Fitting an antibody to the archaeal protein AF_0905

A surface that mixes charged and nonpolar groups poses a chemical problem: a binder must cover the nonpolar parts while compensating every polar group it takes out of water. The site on the UPF0292 protein AF_0905, from Archaeoglobus fulgidus, was such a surface, with lysines and glutamates set among aromatic side chains and glycine-containing loops.

The target sequence was: MEDYKPFFEAIDELKEKSENGWVVVVEGKKDVRSLRAIGVSGEIVVFTGYASTADTLKDRKVIILTDSDAKGMEIEKGLVEALKTYGKIPDVEIKRKIFSNVRKEISKVEEISAFYEKISGIEL

The starting antibody Fv was: VH: EVQLVQSGAEVKKPGSSVKVSCKASGGTFSDYAISWVRQAPGQGLEWMGRIIPIFGDANYAQKFQGRVTITADESTSTAYMELSSLRSEDTAVYYCARESYYRPSGYYFDYWGQGTLVTVSS VL: NFMLTQPHSVSESPGKTVTISCTRSSGSIADNYVKWYQQRPGSAPTTVIYEDNQRPSGVPDRFSGSIDSSSNSASLTISGLKTEDEADYYCQSYDSSTYHWVFGGGTKLTVL

Co-folded model of the target and the binder:
Amino acid sequence: MEDYKPFFEAIDELKEKSENGWVVVVEGKKDVRSLRAIGVSGEIVVFTGYASTADTLKDRKVIILTDSDAKGMEIEKGLVEALKTYGKIPDVEIKRKIFSNVRKEISKVEEISAFYEKISGIEL
Amino acid sequence: EVQLVQSGAEVKKPGSSVKVSCKASGGTFSDYAISWVRQAPGQGLEWMGRIIPIFGDANYAQKFQGRVTITADESTSTAYMELSSLRSEDTAVYYCARESYYRPSGYYFDYWGQGTLVTVSS
Amino acid sequence: NFMLTQPHSVSESPGKTVTISCTRSSGSIADNYVKWYQQRPGSAPTTVIYEDNQRPSGVPDRFSGSIDSSSNSASLTISGLKTEDEADYYCQSYDSSTYHWVFGGGTKLTVL
């Protein structure tokens, strides 16, 4: 029996932080569309490179929301290291909370909106 | 404008090593991974490994593990690939390529060096 | 670890359409994006398709890419063939389990 309550709670936390000035970093435009569809309303930045993205975000509160696969973890690690040079510690835990109970079904941020619609019954 | 410029062609004897350089310009070197790909005469492309300069860590294809070393020097924006214990079958054109993470979408090698011919002959 | 298998060669007349296949040996073709590169003799490869079916700026719309999950393959389709399309074509995907890039064996396209 799959319990999706932790997934919905993580999505609610993401939306709340986004509304409160946290910038969400994603890998691509499809990820942006997916997050907008589920109600993430704050600023979303697409990763363009480790140093350049970190420089853009050096004065911001940051959530890293890359895919839950090997490439996404690599980008996350590199961006954490790049932000460290500005004394910034980004939130990487929301991503883990989102995917921890659903990794059998999805691993990509772009899949979140369709999955949310499927398990909630809410048409987006 | 992004450019990847590689060092010149080399002729090597079996058992020796070669080190090919790849100097990046026109972009931010620490933004990207640099991959190395080779192509033997009349053959296809073969990925050898890559480095992400901001980490300093390299990742190698299993076939080359133990013989290849990939490094990067951020101060000169240059990546290096060194292949040791050369054999005649290592005769190939060696390319460096930049991994793009977003344009406007996805991951691919967006810029390639011009290639470096390495000939291994006795 | 997976392999990407392409036909060794294909040929077709100018103005016609050709399709080059790229079959993944294990795991799903849909797990990672597929890219296609064009390589003319003596030149470095260039990208003609990324993200399965997207074209970089400057690539003609007669180049298209697709995914077929039932055959576990990707396809590059070139319509309205021109003699300048004669080249080697490679598919590529990422192996998330090993952090390795995998190239297909390549396909020589001849335009006759």

Antibody residues are marked VH or VL, all others belong to the target, and numbering runs sequentially along each chain. All structures and binding effects were computed, not measured, and may be mistaken. The starting antibody, which had no reliable placement on the target, served as the first working design.

The first step examined proline in place of VL Glu51, in CDR-L2, and predicted binding was as poor as that of the working design. Neither antibody settled into a definite position, so there were no contacts to compare. The mutation was dropped.

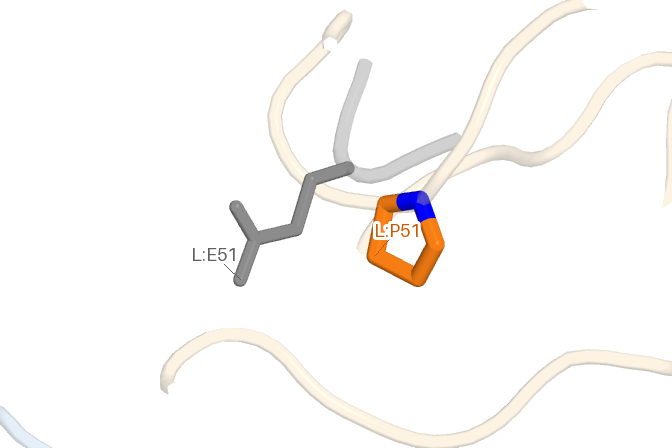
Proline (orange) in place of VL Glu51 (gray), with the old binder laid onto the new pose and no target residue, elsewhere blue, near enough to draw. In every panel, a dashed line is a polar contact in that particular model; some don't hold up in repeat predictions, and the text doesn't count them.

It seemed that aspartate in place of VH Pro104, in CDR-H3, left predicted affinity higher. The antibody now took a definite position, with the aspartate against Gly28 and Lys29 and hydrogen-bonded to the Lys29 backbone. Proline restricts its own backbone and has no polar side chain, so either added freedom or the new bond may have helped. The mutation was kept.

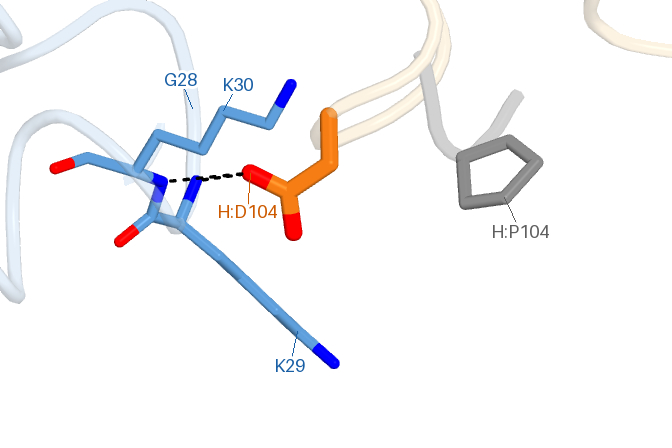
Aspartate in place of VH Pro104 beside target Gly28, Lys29 and Lys30, with the old binder laid onto the new pose.

Next came aspartate in place of VH Arg103, serine in place of VH Asp104 and arginine in place of VH Ser105. Predicted affinity worsened. Of the old residues, only VH Asp104 had touched the target consistently, and the variant could no longer be placed reliably. Losing that aspartate was a plausible cause, though not an isolated one. The set was discarded.

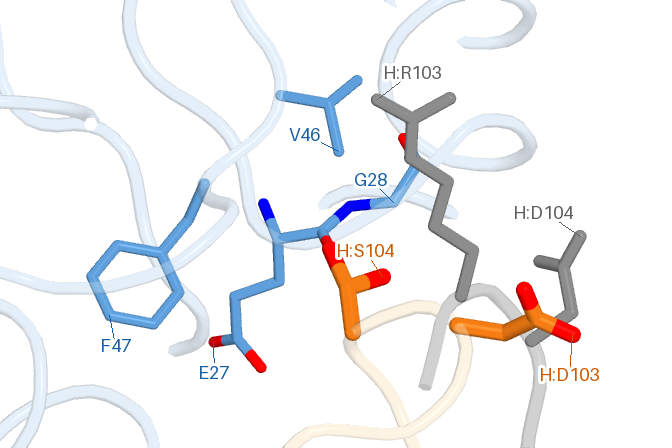
Aspartate in place of VH Arg103 and serine in place of VH Asp104 near target Glu27, Gly28, Val46 and Phe47, with the old binder laid onto the new pose.

Binding was then examined with glycine in place of VH Ser100, histidine in place of VH Arg103 and serine in place of VH Asp104, and the prediction was a loss relative to the working design. Again the contacts with Gly28 and Lys29 gave way to an uncertain placement. Serine at VH 104 was common to both losses, but so was removal of VH Arg103. The working design stood.

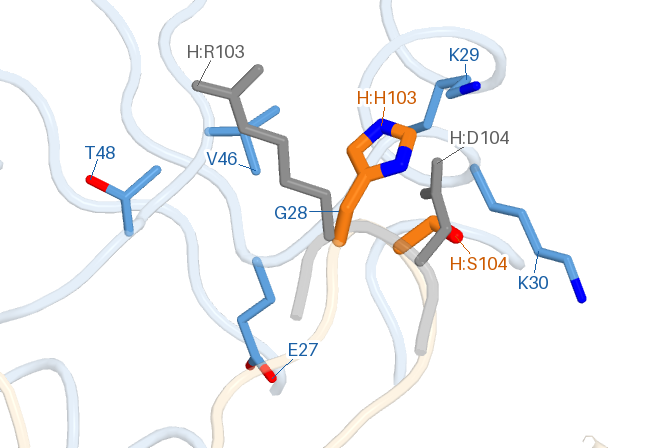
Histidine in place of VH Arg103 and serine in place of VH Asp104, with target Glu27 to Lys30, Val46 and Thr48.

Histidine in place of VH Ala33, in CDR-H1, appeared to leave modelled affinity far higher. Alanine had made no lasting contact, whereas histidine lay against Tyr50 and hydrogen-bonded to it, as suits a ring that is both aromatic and polar. The wider interface shifted too: VH Tyr101 reached Ile75 and VH Asn59 bonded to Glu74, while Lys71 lost both a salt bridge to VH Glu99 and an unfavorable approach to VH Arg50. The histidine was carried forward.

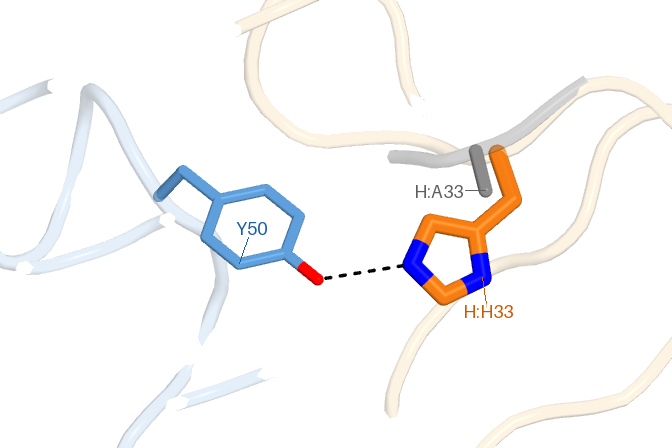
Histidine in place of VH Ala33, beside target Tyr50.

The following step put arginine in place of VH Ser105. Computed affinity worsened sharply. Neither side chain held a contact with the target, so the effect was presumably indirect. Among other shifts, VH Arg50 lost its salt bridge to Glu74 and VH Asp31 no longer rested on Ser52. The serine stayed.

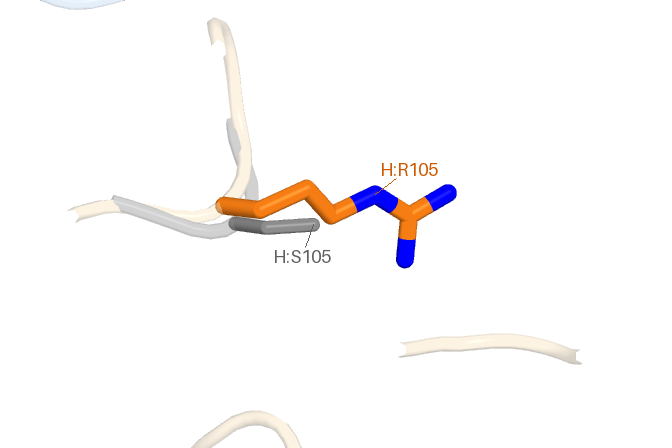
Arginine in place of VH Ser105, with no target residue near enough to draw.

With glycine in place of VH Asp104 and arginine in place of VH Ser105, the result was a loss in predicted binding. The aspartate had lain along Gly28, Lys29 and Lys30, bonding to the backbone of both lysines. Glycine offered only a backbone hydrogen bond to Glu27, and the arginine found no partner. Either mutation could have been responsible, and neither was kept.

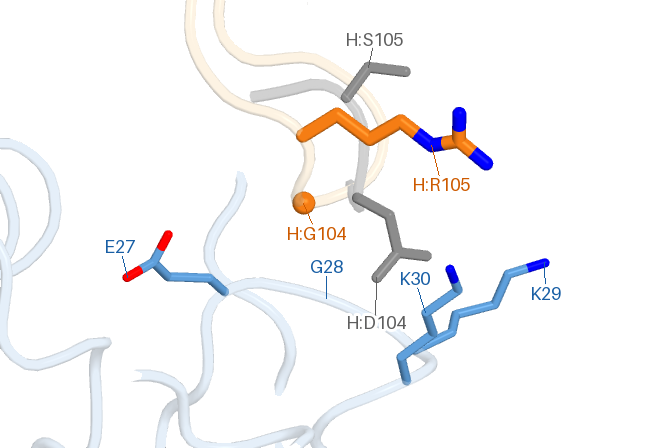
Glycine in place of VH Asp104 and arginine in place of VH Ser105, with target Glu27 to Lys30.

Together, tyrosine in place of VH Phe55, tryptophan in place of VH Tyr107 and aspartate in place of VL Asn32 seemed to leave expected affinity slightly higher. The new tyrosine, in CDR-H2, stayed against Lys77 and Gly78 but lost Glu81. The larger tryptophan, in CDR-H3, kept Phe47 and exchanged Ile75 for Tyr50 and Lys71. VL position 32, in CDR-L1, had no steady partner with either residue. Broader aromatic packing may have helped, but no mutation could be credited alone. All three entered the working design.

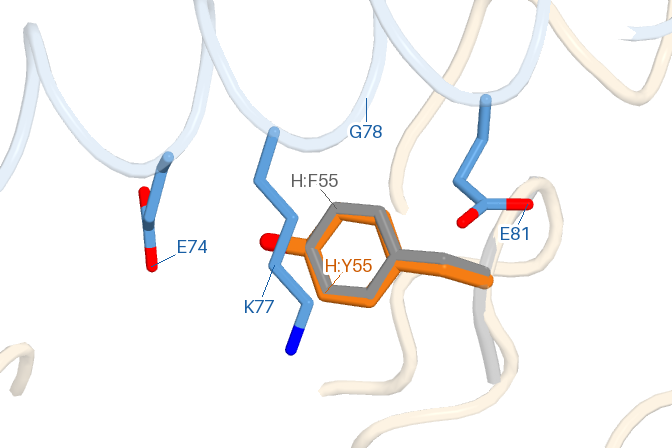
Tyrosine in place of VH Phe55, with target Glu74, Lys77, Gly78 and Glu81.

Then came glycine in place of both VH Ser100 and VH Asp104, with aspartate in place of VH Gly106. Predicted affinity was maintained. VH Gly104 only grazed the loop that aspartate had bonded, while VH Asp106 turned a marginal contact with Lys71 into a salt bridge. VH position 100 remained uninvolved in direct contact. Gain and loss may have cancelled, and the set was not adopted.

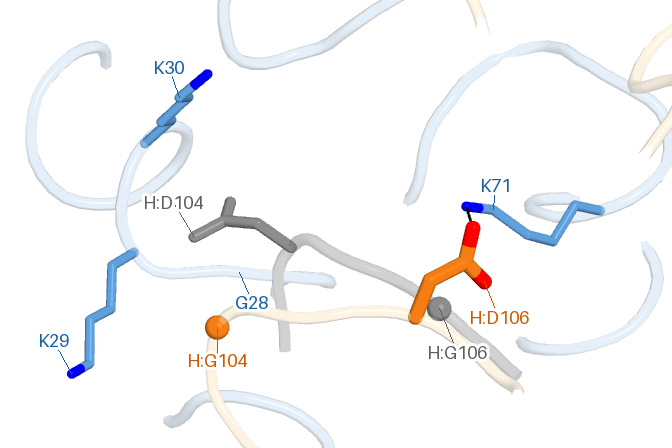
Glycine in place of VH Asp104 and aspartate in place of VH Gly106, with target Gly28, Lys29, Lys30 and Lys71.

Arginine in place of VH Ser105 was examined on the current working design, and predicted binding showed parity. The position still lacked a stable contact, although VH Asp104 gained a salt bridge to Lys29 and VH Tyr101 lost Ile75. The mutation was not kept, but its earlier heavy cost evidently depended on the surrounding sequence.

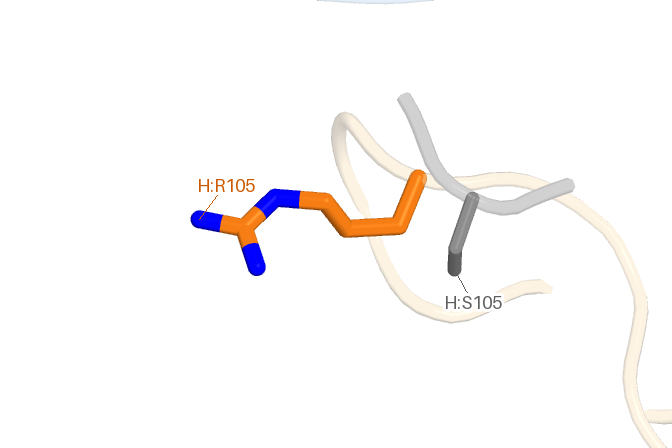
Arginine in place of VH Ser105, with no target residue within drawing range.

It appeared that tyrosine in place of VH Asn59, serine in place of VH Arg103 and arginine in place of VH Ser105 left computed affinity about where it was. The short serine removed a positive charge from beside Lys29, but also gave up packing against it. The tyrosine, in CDR-H2, merely brushed Glu74, and the new arginine held no contact. Elsewhere VL Tyr94 bonded to Glu74 and VH Trp107 left Lys71. The working design was unchanged.

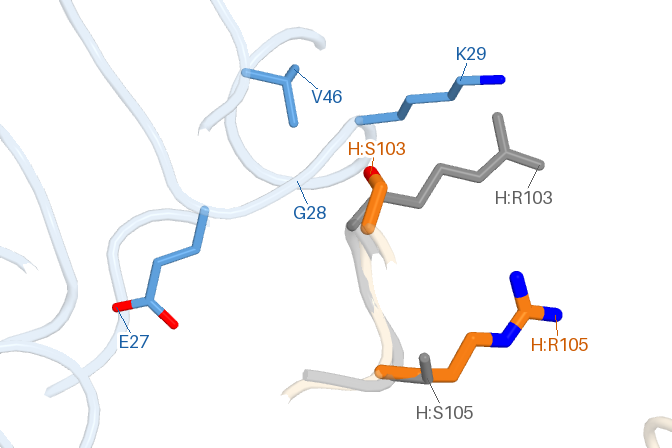
Serine in place of VH Arg103 and arginine in place of VH Ser105, with target Glu27, Gly28, Lys29 and Val46.

Another step put isoleucine in place of VH Ser30, in CDR-H1. Modelled affinity held level. Serine had skimmed Tyr50 and Ala51, and isoleucine made a fuller nonpolar contact with Ala51. Its neighbor VH Asp31, however, lost a hydrogen bond to Ser52, perhaps offsetting the benefit. The mutation was set aside.

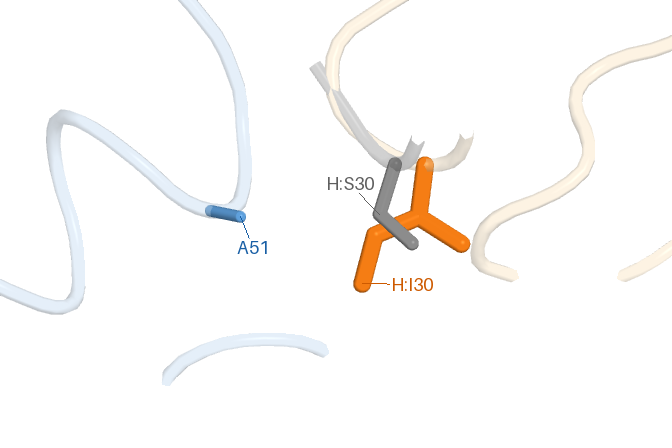
Isoleucine in place of VH Ser30, beside target Ala51.

Binding was next examined with serine in place of VH Arg103, arginine in place of VH Ser105 and leucine in place of VL Thr98, and the prediction was a gain over the working design. Once more the like charge beside Lys29 disappeared, VL Tyr94 bonded to Glu74 and VH Trp107 left Lys71. Yet the same VH pair had given only parity alongside VH Tyr59, and VL position 98, in CDR-L3, had no steady contact before or after. The contacts therefore did not explain the gain. All three mutations were kept.

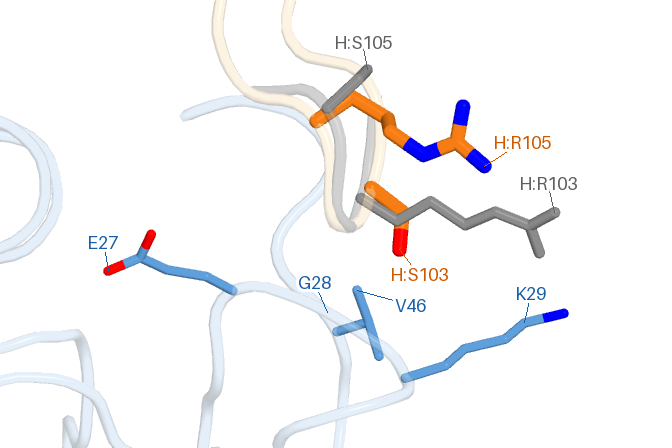
Serine in place of VH Arg103 and arginine in place of VH Ser105, shown with target Glu27 to Lys29 and Val46.

Glutamine in place of VH Asp31 and leucine in place of VL Asp32 seemed to leave predicted affinity far lower. In the working design, VH Asp31 had bonded to the backbone of Tyr50, Ala51 and Ser52 and to the Ser52 side chain, and VL Asp32 had by now formed a salt bridge with Lys71. The variant had no dependable placement. A short carboxylate suits the exposed amides at the start of a helix, and leucine cannot pair with lysine, so either mutation may have done the damage. Both were rejected.

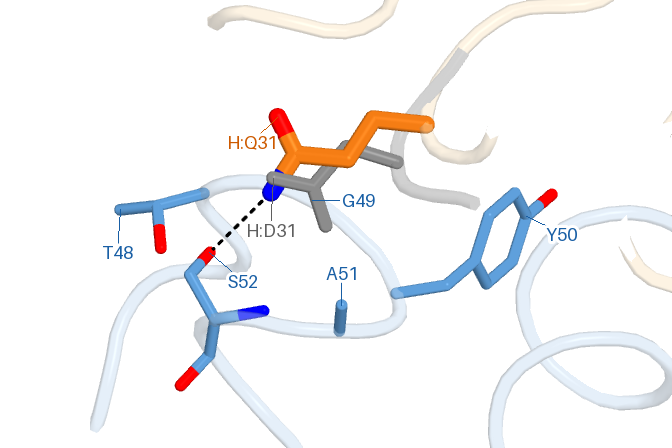
Glutamine in place of VH Asp31, with target Thr48 to Ser52.

The best design thus carried VH His33, Tyr55, Ser103, Asp104, Arg105 and Trp107, together with VL Asp32 and Leu98, and was predicted to bind far better than the start.

Its sequence was: VH: EVQLVQSGAEVKKPGSSVKVSCKASGGTFSDYHISWVRQAPGQGLEWMGRIIPIYGDANYAQKFQGRVTITADESTSTAYMELSSLRSEDTAVYYCARESYYSDRGWYFDYWGQGTLVTVSS VL: NFMLTQPHSVSESPGKTVTISCTRSSGSIADDYVKWYQQRPGSAPTTVIYEDNQRPSGVPDRFSGSIDSSSNSASLTISGLKTEDEADYYCQSYDSSLYHWVFGGGTKLTVL

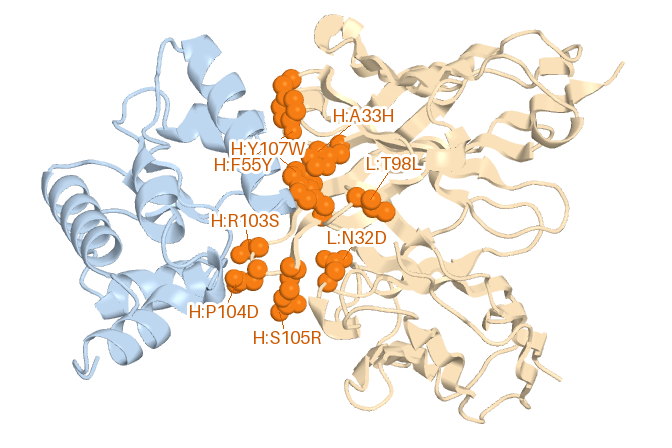
The final complex, with the target pale blue, the binder pale orange and side chains that differ from the start as orange spheres.

For this target, the predictions favored short acidic side chains against exposed backbone: VH Asp104 at the Glu27 to Lys30 segment and VH Asp31 at Tyr50 to Ser52. They favored a polar ring at VH 33 against Tyr50, the largest gain from a single mutation. Around it, nonpolar and aromatic side chains at VH 52, 54, 55, 101 and 107 covered Phe47, Tyr50 and the helix from Glu74 to Ala82. Opposite charges paired VH Arg50 with Glu74, VH Asp57 with Lys77 and VL Asp32 with Lys71, while VL Tyr94 and VL Tyr99 lay along the same helix.

The predictions argued against removing VH Asp31 and VL Asp32 together, and against giving up VH Asp104 without a compensating contact. They also called for caution with arginine at VH 105, which never engaged the target steadily yet was costly in one background and tolerated in others.